# A helical minibinder against a DUF177 domain

A loop phenylalanine, set between a pair of glutamates and a valine, is the landmark of this site on a DUF177 domain-containing protein from the PVC group. The structures here are predictions, and every statement about binding is drawn from them without any measurement.

Target sequence: MSGEEAKLLVDVARLAPEGEELTGEADIIDLDEEFVKPFGGVRYRLKAQLFGNELLVRGHLEQDFTLVCSRCDRDFDTTISVDDFTVSCEVPANAENVDLTTDARECIILALPSYPLCDEACPGLPQRKEVPEDDRWNALDGLKV

Starting binder, 63 residues: NPEDEEEFRKEMEILKRLAEILPPEEFKKAFREIMRETGLPRRYRFRLWMFYLFWMKRRRRRN

Predicted complex (target, then binder):
């Protein structure tokens, strides 16, 4: 009953000598929290090459998220893209696959903006605590603001 | 809100302490529990989450 987790695998047993371009989509992001909602899978276009027993994978990853704007608190959709994903690892003898799932997850997580903005020119949070008619009560509060 | 700000500071200090003393997988569990149980407004929960994202990123950069 445990479902098999989606994975991003490189079939090293059948890898062509000149390397291989890998393209596709894998639903591998496991970060799903109130403020970070992935949707769709990780889309990838990678080049995998095997030099002796060393696998080198390089390329592009992207993942769609709904994030929360740090200035206005609105949800917004964005694409997190990484053009320089790189993994180098030793391939054990007799290995059929190398699993890049964790590397891809970490790459995307590291690419998440520390201060997400819905727009580069976001004006910021409106005055959410203001009550439109409240200034009557605080007519003199300008002195103490 | 001063009451919410005080509660936020308490929660943040708990998170920082736990991040220092717990193994990474246990800290992840503790963070999820704190977020589930907290009564803080969304903006404060977002600030807690930003700390967690920072923590995740620093762990990865050290590898």

That phenylalanine is F35. Names in this form denote target residues unless marked as the binder's, while numbered positions always belong to the binder. The binder's third helix runs from D73 and D75, past F35, to L110 and E106. Each mutant is built on the incumbent, the best design so far, and compared with it.

## The S114 loop and the F35 patch

The first mutant swaps F to K at position 54, and the modelled interaction gets stronger. The phenylalanine has no steady partner, whereas the lysine hydrogen-bonds to S114, which suggests that this loop edge suits a polar donor. The pose also shifts, bringing position 46 against P116 and away from V68. The swap is carried forward.

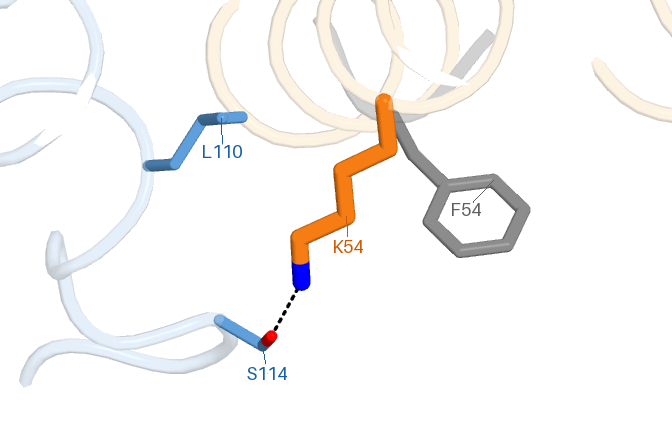
F to K at position 54 near L110 and S114, with the old binder laid onto the new pose, the old side chain gray, the new one orange and target residues blue. In every panel, a dashed line is a polar contact in that particular model; the text counts only contacts that most of the models share.

Swapping R to M at position 43, F to L at 46 and M to H at 50 is predicted to weaken binding greatly. In the incumbent, the arginine bonds to S70 and D73, the phenylalanine lies against F35, L112 and P116, and the methionine meets L112. The mutant cannot be placed reliably. Losing the D73 salt bridge is a plausible cause, but no swap is isolated.

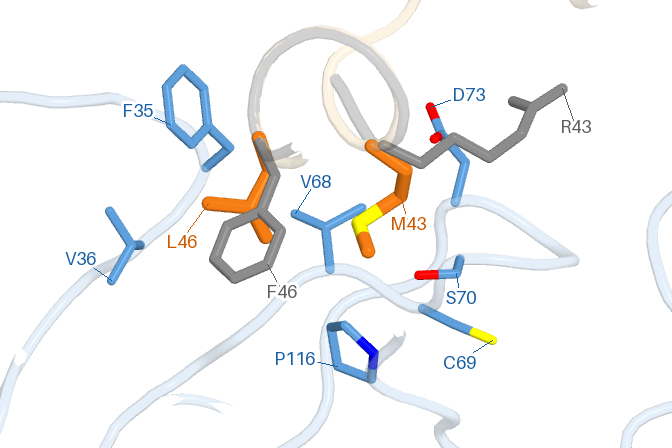
R to M at position 43 and F to L at 46, laid onto the earlier pose near F35, V68, S70, D73 and P116.

With R to K at position 47 and W to K at 49, predicted binding is much weaker. The arginine only grazes S114 and Y115, but the tryptophan spans L31, E33, F35, V36, I109 and L112. No trustworthy pose emerges. A charge on this largely nonpolar patch is the likelier problem, though the swaps come together.

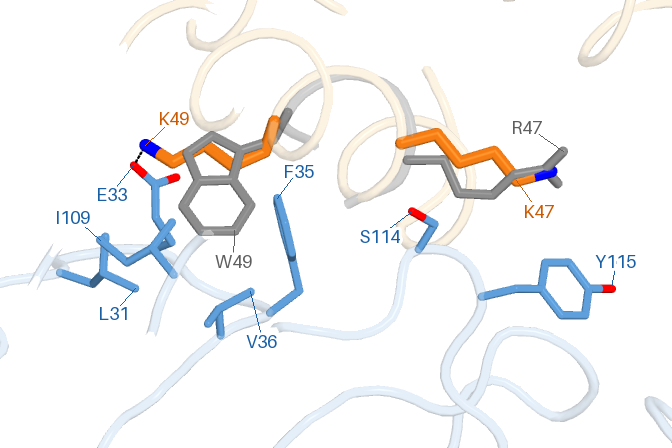
W to K at position 49 and R to K at 47, with L31, F35, V36, I109, S114 and Y115.

A single swap, W to Y at position 49, is predicted to be deleterious. Tyrosine keeps E33, F35 and V36 but no longer reaches L31, I109 or L112. The binder's L53 picks up L31 and I109, while its K57 loses E106 and L110. In this setting the smaller ring apparently covers too little, and the incumbent stands.

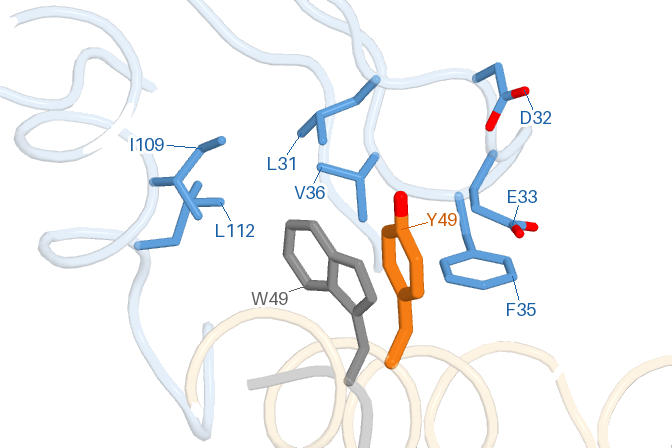
W to Y at position 49, with L31, E33, F35, V36, I109 and L112.

## A binder loop and the E106 end

P to S at position 23 is predicted to be neutral. Neither residue engages the target from this binder loop, and proline stays.

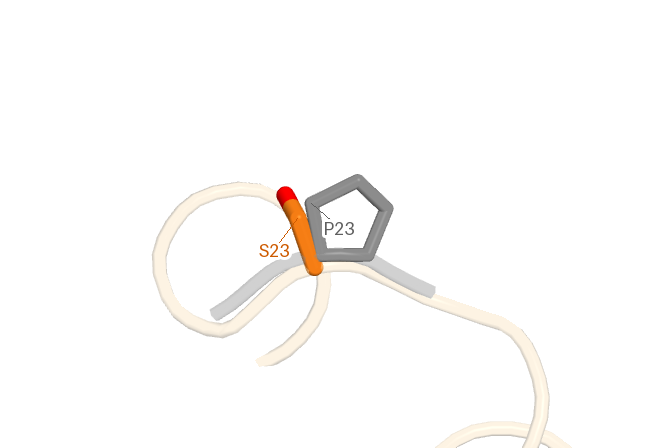
P to S at position 23, with no target residue close enough to draw.

Swapping K to R at position 57 leaves the modelled interaction about the same. Both long, basic side chains form a salt bridge with E106 and rest against L110, so the incumbent keeps its lysine.

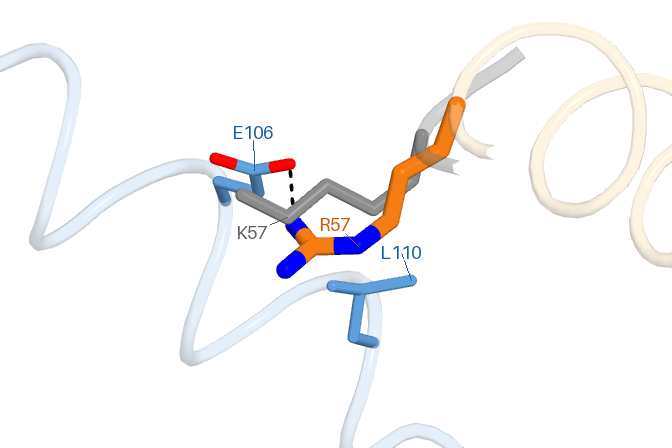
K to R at position 57, with E106 and L110.

## From the aspartates to F35

The next mutant combines R to I at position 42, R to T at 43 and W to D at 49, and the modelled interaction gets far weaker. It removes the arginines that pair with D75 and D73 and replaces the ring on the F35 patch with a carboxylate, which the nearby E33 could repel. The binder has no dependable placement, and any of these swaps could be responsible.

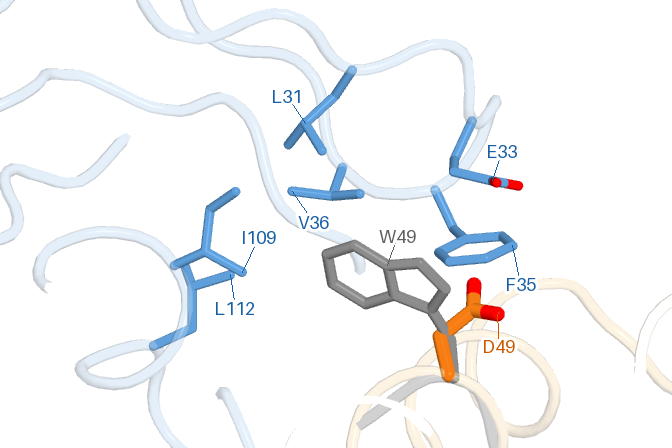
W to D at position 49, laid onto the earlier pose near L31, E33, F35, V36, I109 and L112.

Together, F to A at position 46, R to N at 47 and W to Y at 49 are predicted to strengthen binding. Alanine touches F35 and V68, where phenylalanine touches F35, L112 and P116. Asparagine turns a glancing contact into a hydrogen bond with S70 and contact with Y115. Tyrosine again covers just E33, F35 and V36. The pose shifts, bringing the binder's F8 against Y115 and its R43 against R71, while salt bridges to E34 and E106 are lost.

Since tyrosine alone is predicted to weaken binding, its value seems to depend on its neighbours. Less bulk may let the helix settle differently, but no single swap can take the credit. All three enter the incumbent.

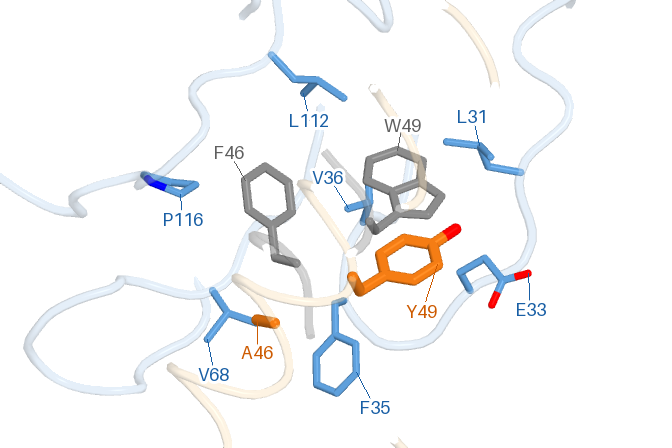
W to Y at position 49 and F to A at 46, with E33, F35, V36, V68, L112 and P116.

## The E106 to L110 helix and the binder's periphery

Predicted binding is stronger with K to V at position 57. In the shifted pose, lysine touches I109 and L110 but no longer has its salt bridge. Valine keeps those neighbours and adds contact with E106, while the binder's K54 gains L112. A compact hydrophobe plausibly suits this surface better than an unpaired charge, and valine is retained.

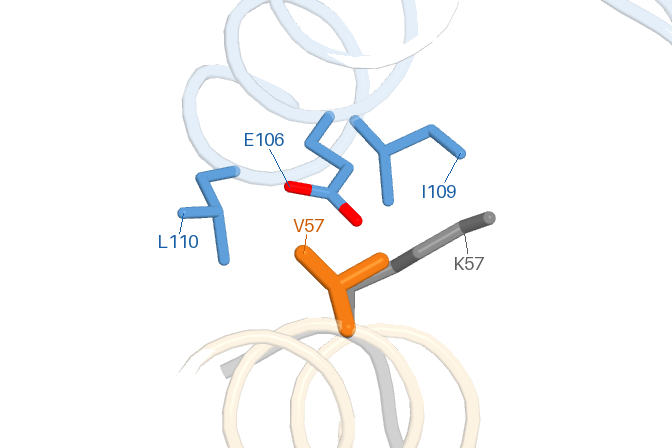
K to V at position 57, with E106, I109 and L110.

The modelled interaction gets weaker when E to A at position 13 accompanies L to A at 53. Position 13 has no lasting target contact either way. Leucine at 53 reaches L31, V36 and I109, whereas alanine merely brushes I109. Lost hydrophobic packing is the likely explanation, although the swaps are not separated. Both are dropped.

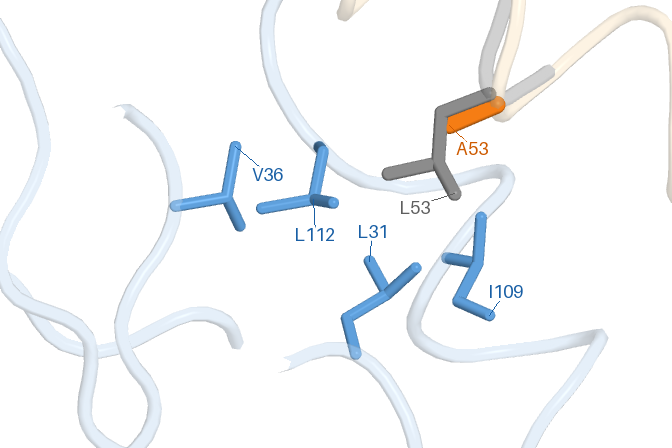
L to A at position 53, with L31, V36, I109 and L112.

R to K at position 59 makes no appreciable difference to predicted binding. Although it lies on the interface helix, neither side chain holds on to the target, and arginine remains.

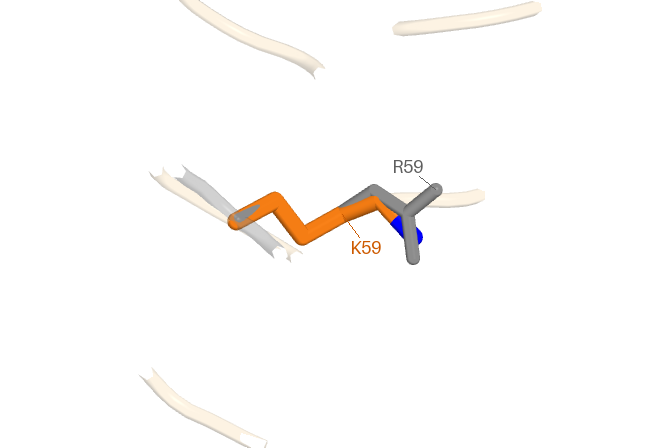
R to K at position 59, with no target residue in drawing range.

In the first helix, K to Q at position 16 is predicted to be neutral. The charge it removes has no target partner, and the swap is not kept.

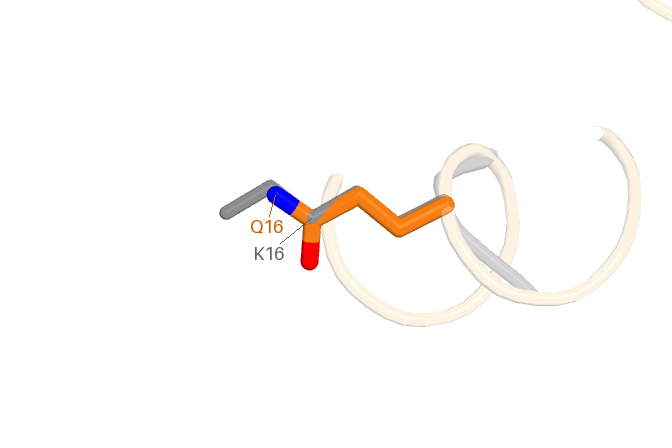
K to Q at position 16, with no target residue near enough to show.

For R to L at position 58, the modelled interaction is essentially unchanged. Both residues lean on L110, presumably through their aliphatic carbons, and the binder's M35 gains contact with the target's F35. The incumbent keeps arginine.

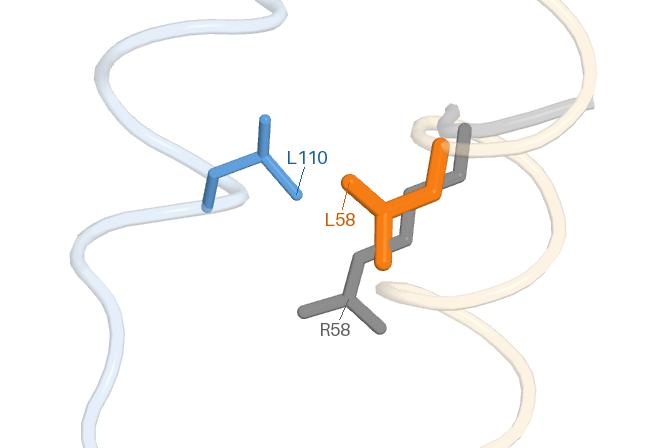
R to L at position 58, with L110.

K to R at position 10 leaves predicted binding level. Neither basic residue makes a steady target contact from the first helix, so lysine stays.

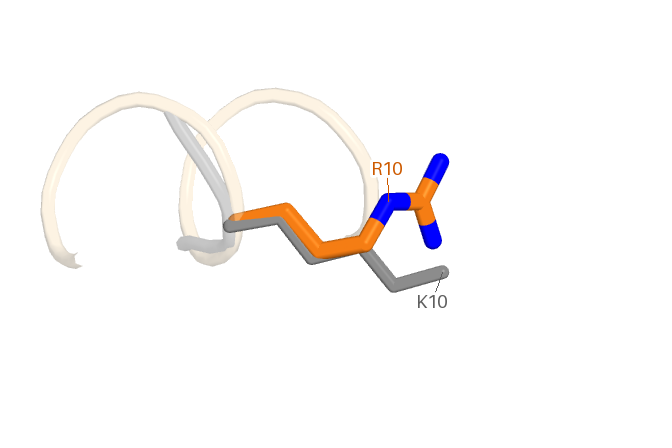
K to R at position 10, with no target residue close enough to appear.

## The L112 to P116 loop and the supporting helices

Pairing I to E at position 14 with M to I at 50 is predicted to be beneficial. Position 14 stays clear of the target. At 50, methionine touches V36, L112 and S114, while isoleucine meets only P116. The binder's L53 also loses I109, and its R61 loses L110. These contacts do not explain the gain, and neither swap is tested alone. Both are carried forward.

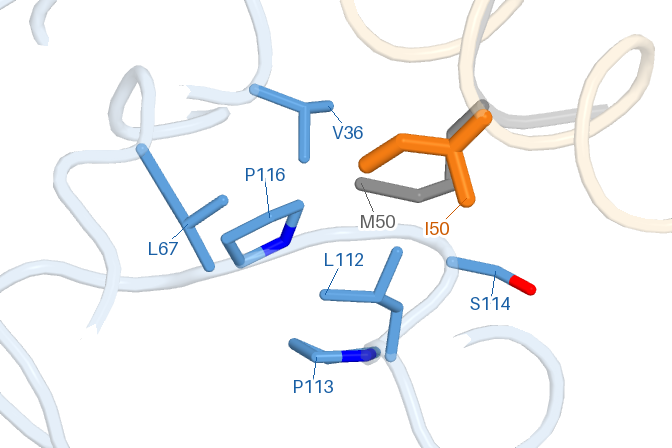
M to I at position 50, with V36, L112, S114 and P116.

The combination of R to A at position 45, K to Y at 54 and R to Y at 58 is predicted to be strongly deleterious. Alanine keeps the arginine's contact with F35. At 54, tyrosine retains L110 and L112 and adds I109, but bonds to the backbone of S114 in place of the lysine's bond to that residue. At 58, tyrosine loses L110. The pose shifts, parting the binder's F8 and N47 from Y115 and its Y49 from F35, despite a new salt bridge between its K28 and E33. The added rings may push the helix off its seat, though the cause is not isolated.

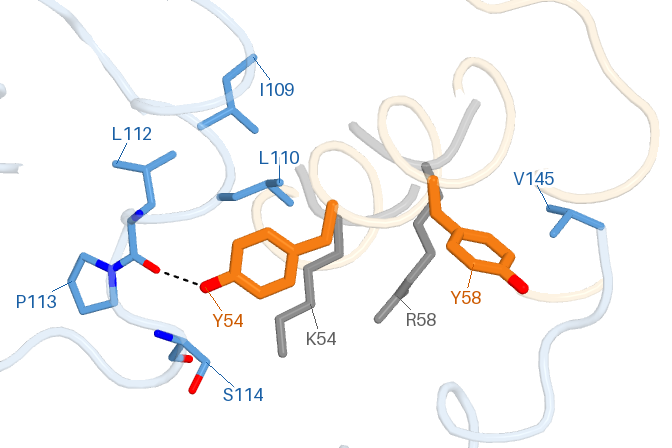
K to Y at position 54 and R to Y at 58 near I109, L110, L112 and S114, with the old binder laid onto the new pose.

Swapping R to E at position 9 and K to A at 29 has no clear effect on the modelled interaction. The binder's net charge falls, but neither position engages the target before or after. The incumbent is unchanged.

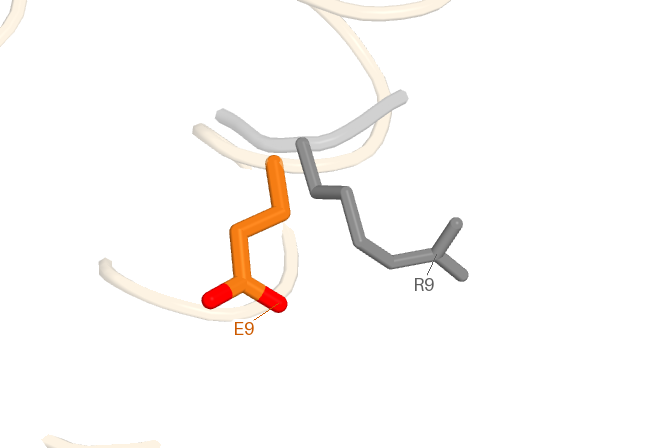
R to E at position 9, with no target residue within drawing distance.

K to Q at position 16, now on the updated incumbent, is again predicted to be neutral. The position still lacks a target partner, and lysine remains.

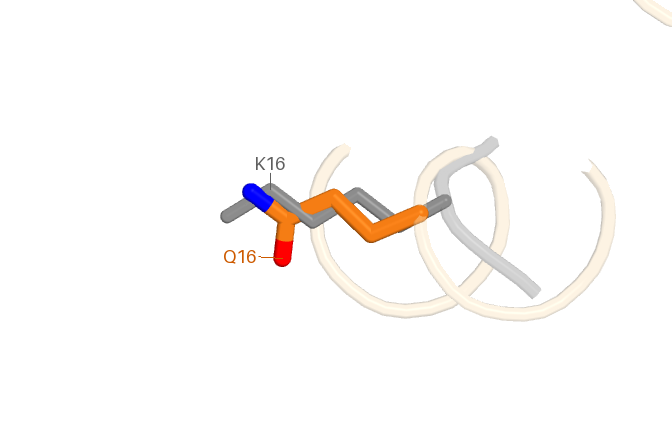
K to Q at position 16, with no target residue near enough to draw.

With I to F at position 50, the modelled interaction gets much weaker. Phenylalanine keeps P116 and adds V36 and L112, while the binder's L53 loses V36. Methionine also reaches V36 and L112 in an earlier incumbent, so the size of the drop more likely reflects a bulky, rigid ring crowding the interface. Isoleucine stays.

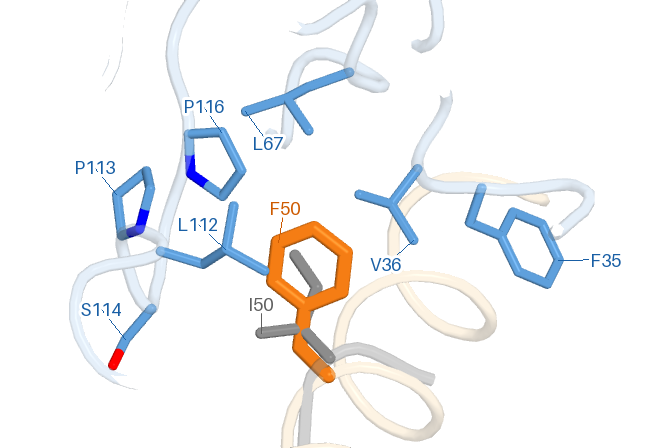
I to F at position 50, with F35, V36, L112, S114 and P116.

## What the target wants

The best design has a confidently modelled interface, and its predicted binding is far stronger than that of the starting binder. It carries E at position 14, A at 46, N at 47, Y at 49, I at 50, K at 54 and V at 57.

Final sequence: NPEDEEEFRKEMEELKRLAEILPPEEFKKAFREIMRETGLPRRYRANLYIFYLKWMVRRRRRN

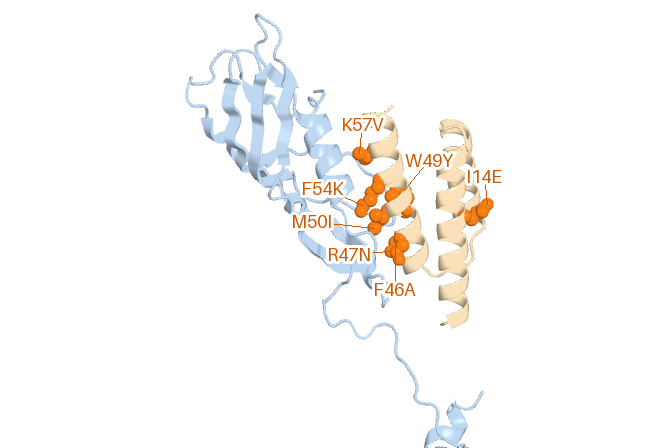
The final complex, with the target pale blue, the binder pale orange and side chains that differ from the start as orange spheres.

The predictions favor a helix with basic ends and a mostly nonpolar middle. Arginines at positions 42 and 43 pair with D75 and D73, and another at 61 pairs with E106, though none is tested alone. Between them, the models favor an aromatic ring at 49 against F35 and V36, with tyrosine preferred only alongside alanine at 46 and asparagine at 47, which bonds to S70. They also favor isoleucine at 50 against P116, leucine at 53 against L31 and V36, lysine at 54 bonding to the L112 backbone and S114, and valine at 57 against I109 and L110.

The clearest things to avoid are aromatic rings at 50 and 54. Mutants that put a charge at 49, remove the arginine at 43 or trim 53 also have weaker predicted binding, always in combination with other swaps. Positions 9, 10, 16, 23, 29, 58 and 59 tolerate the swaps tried, with no predicted gain.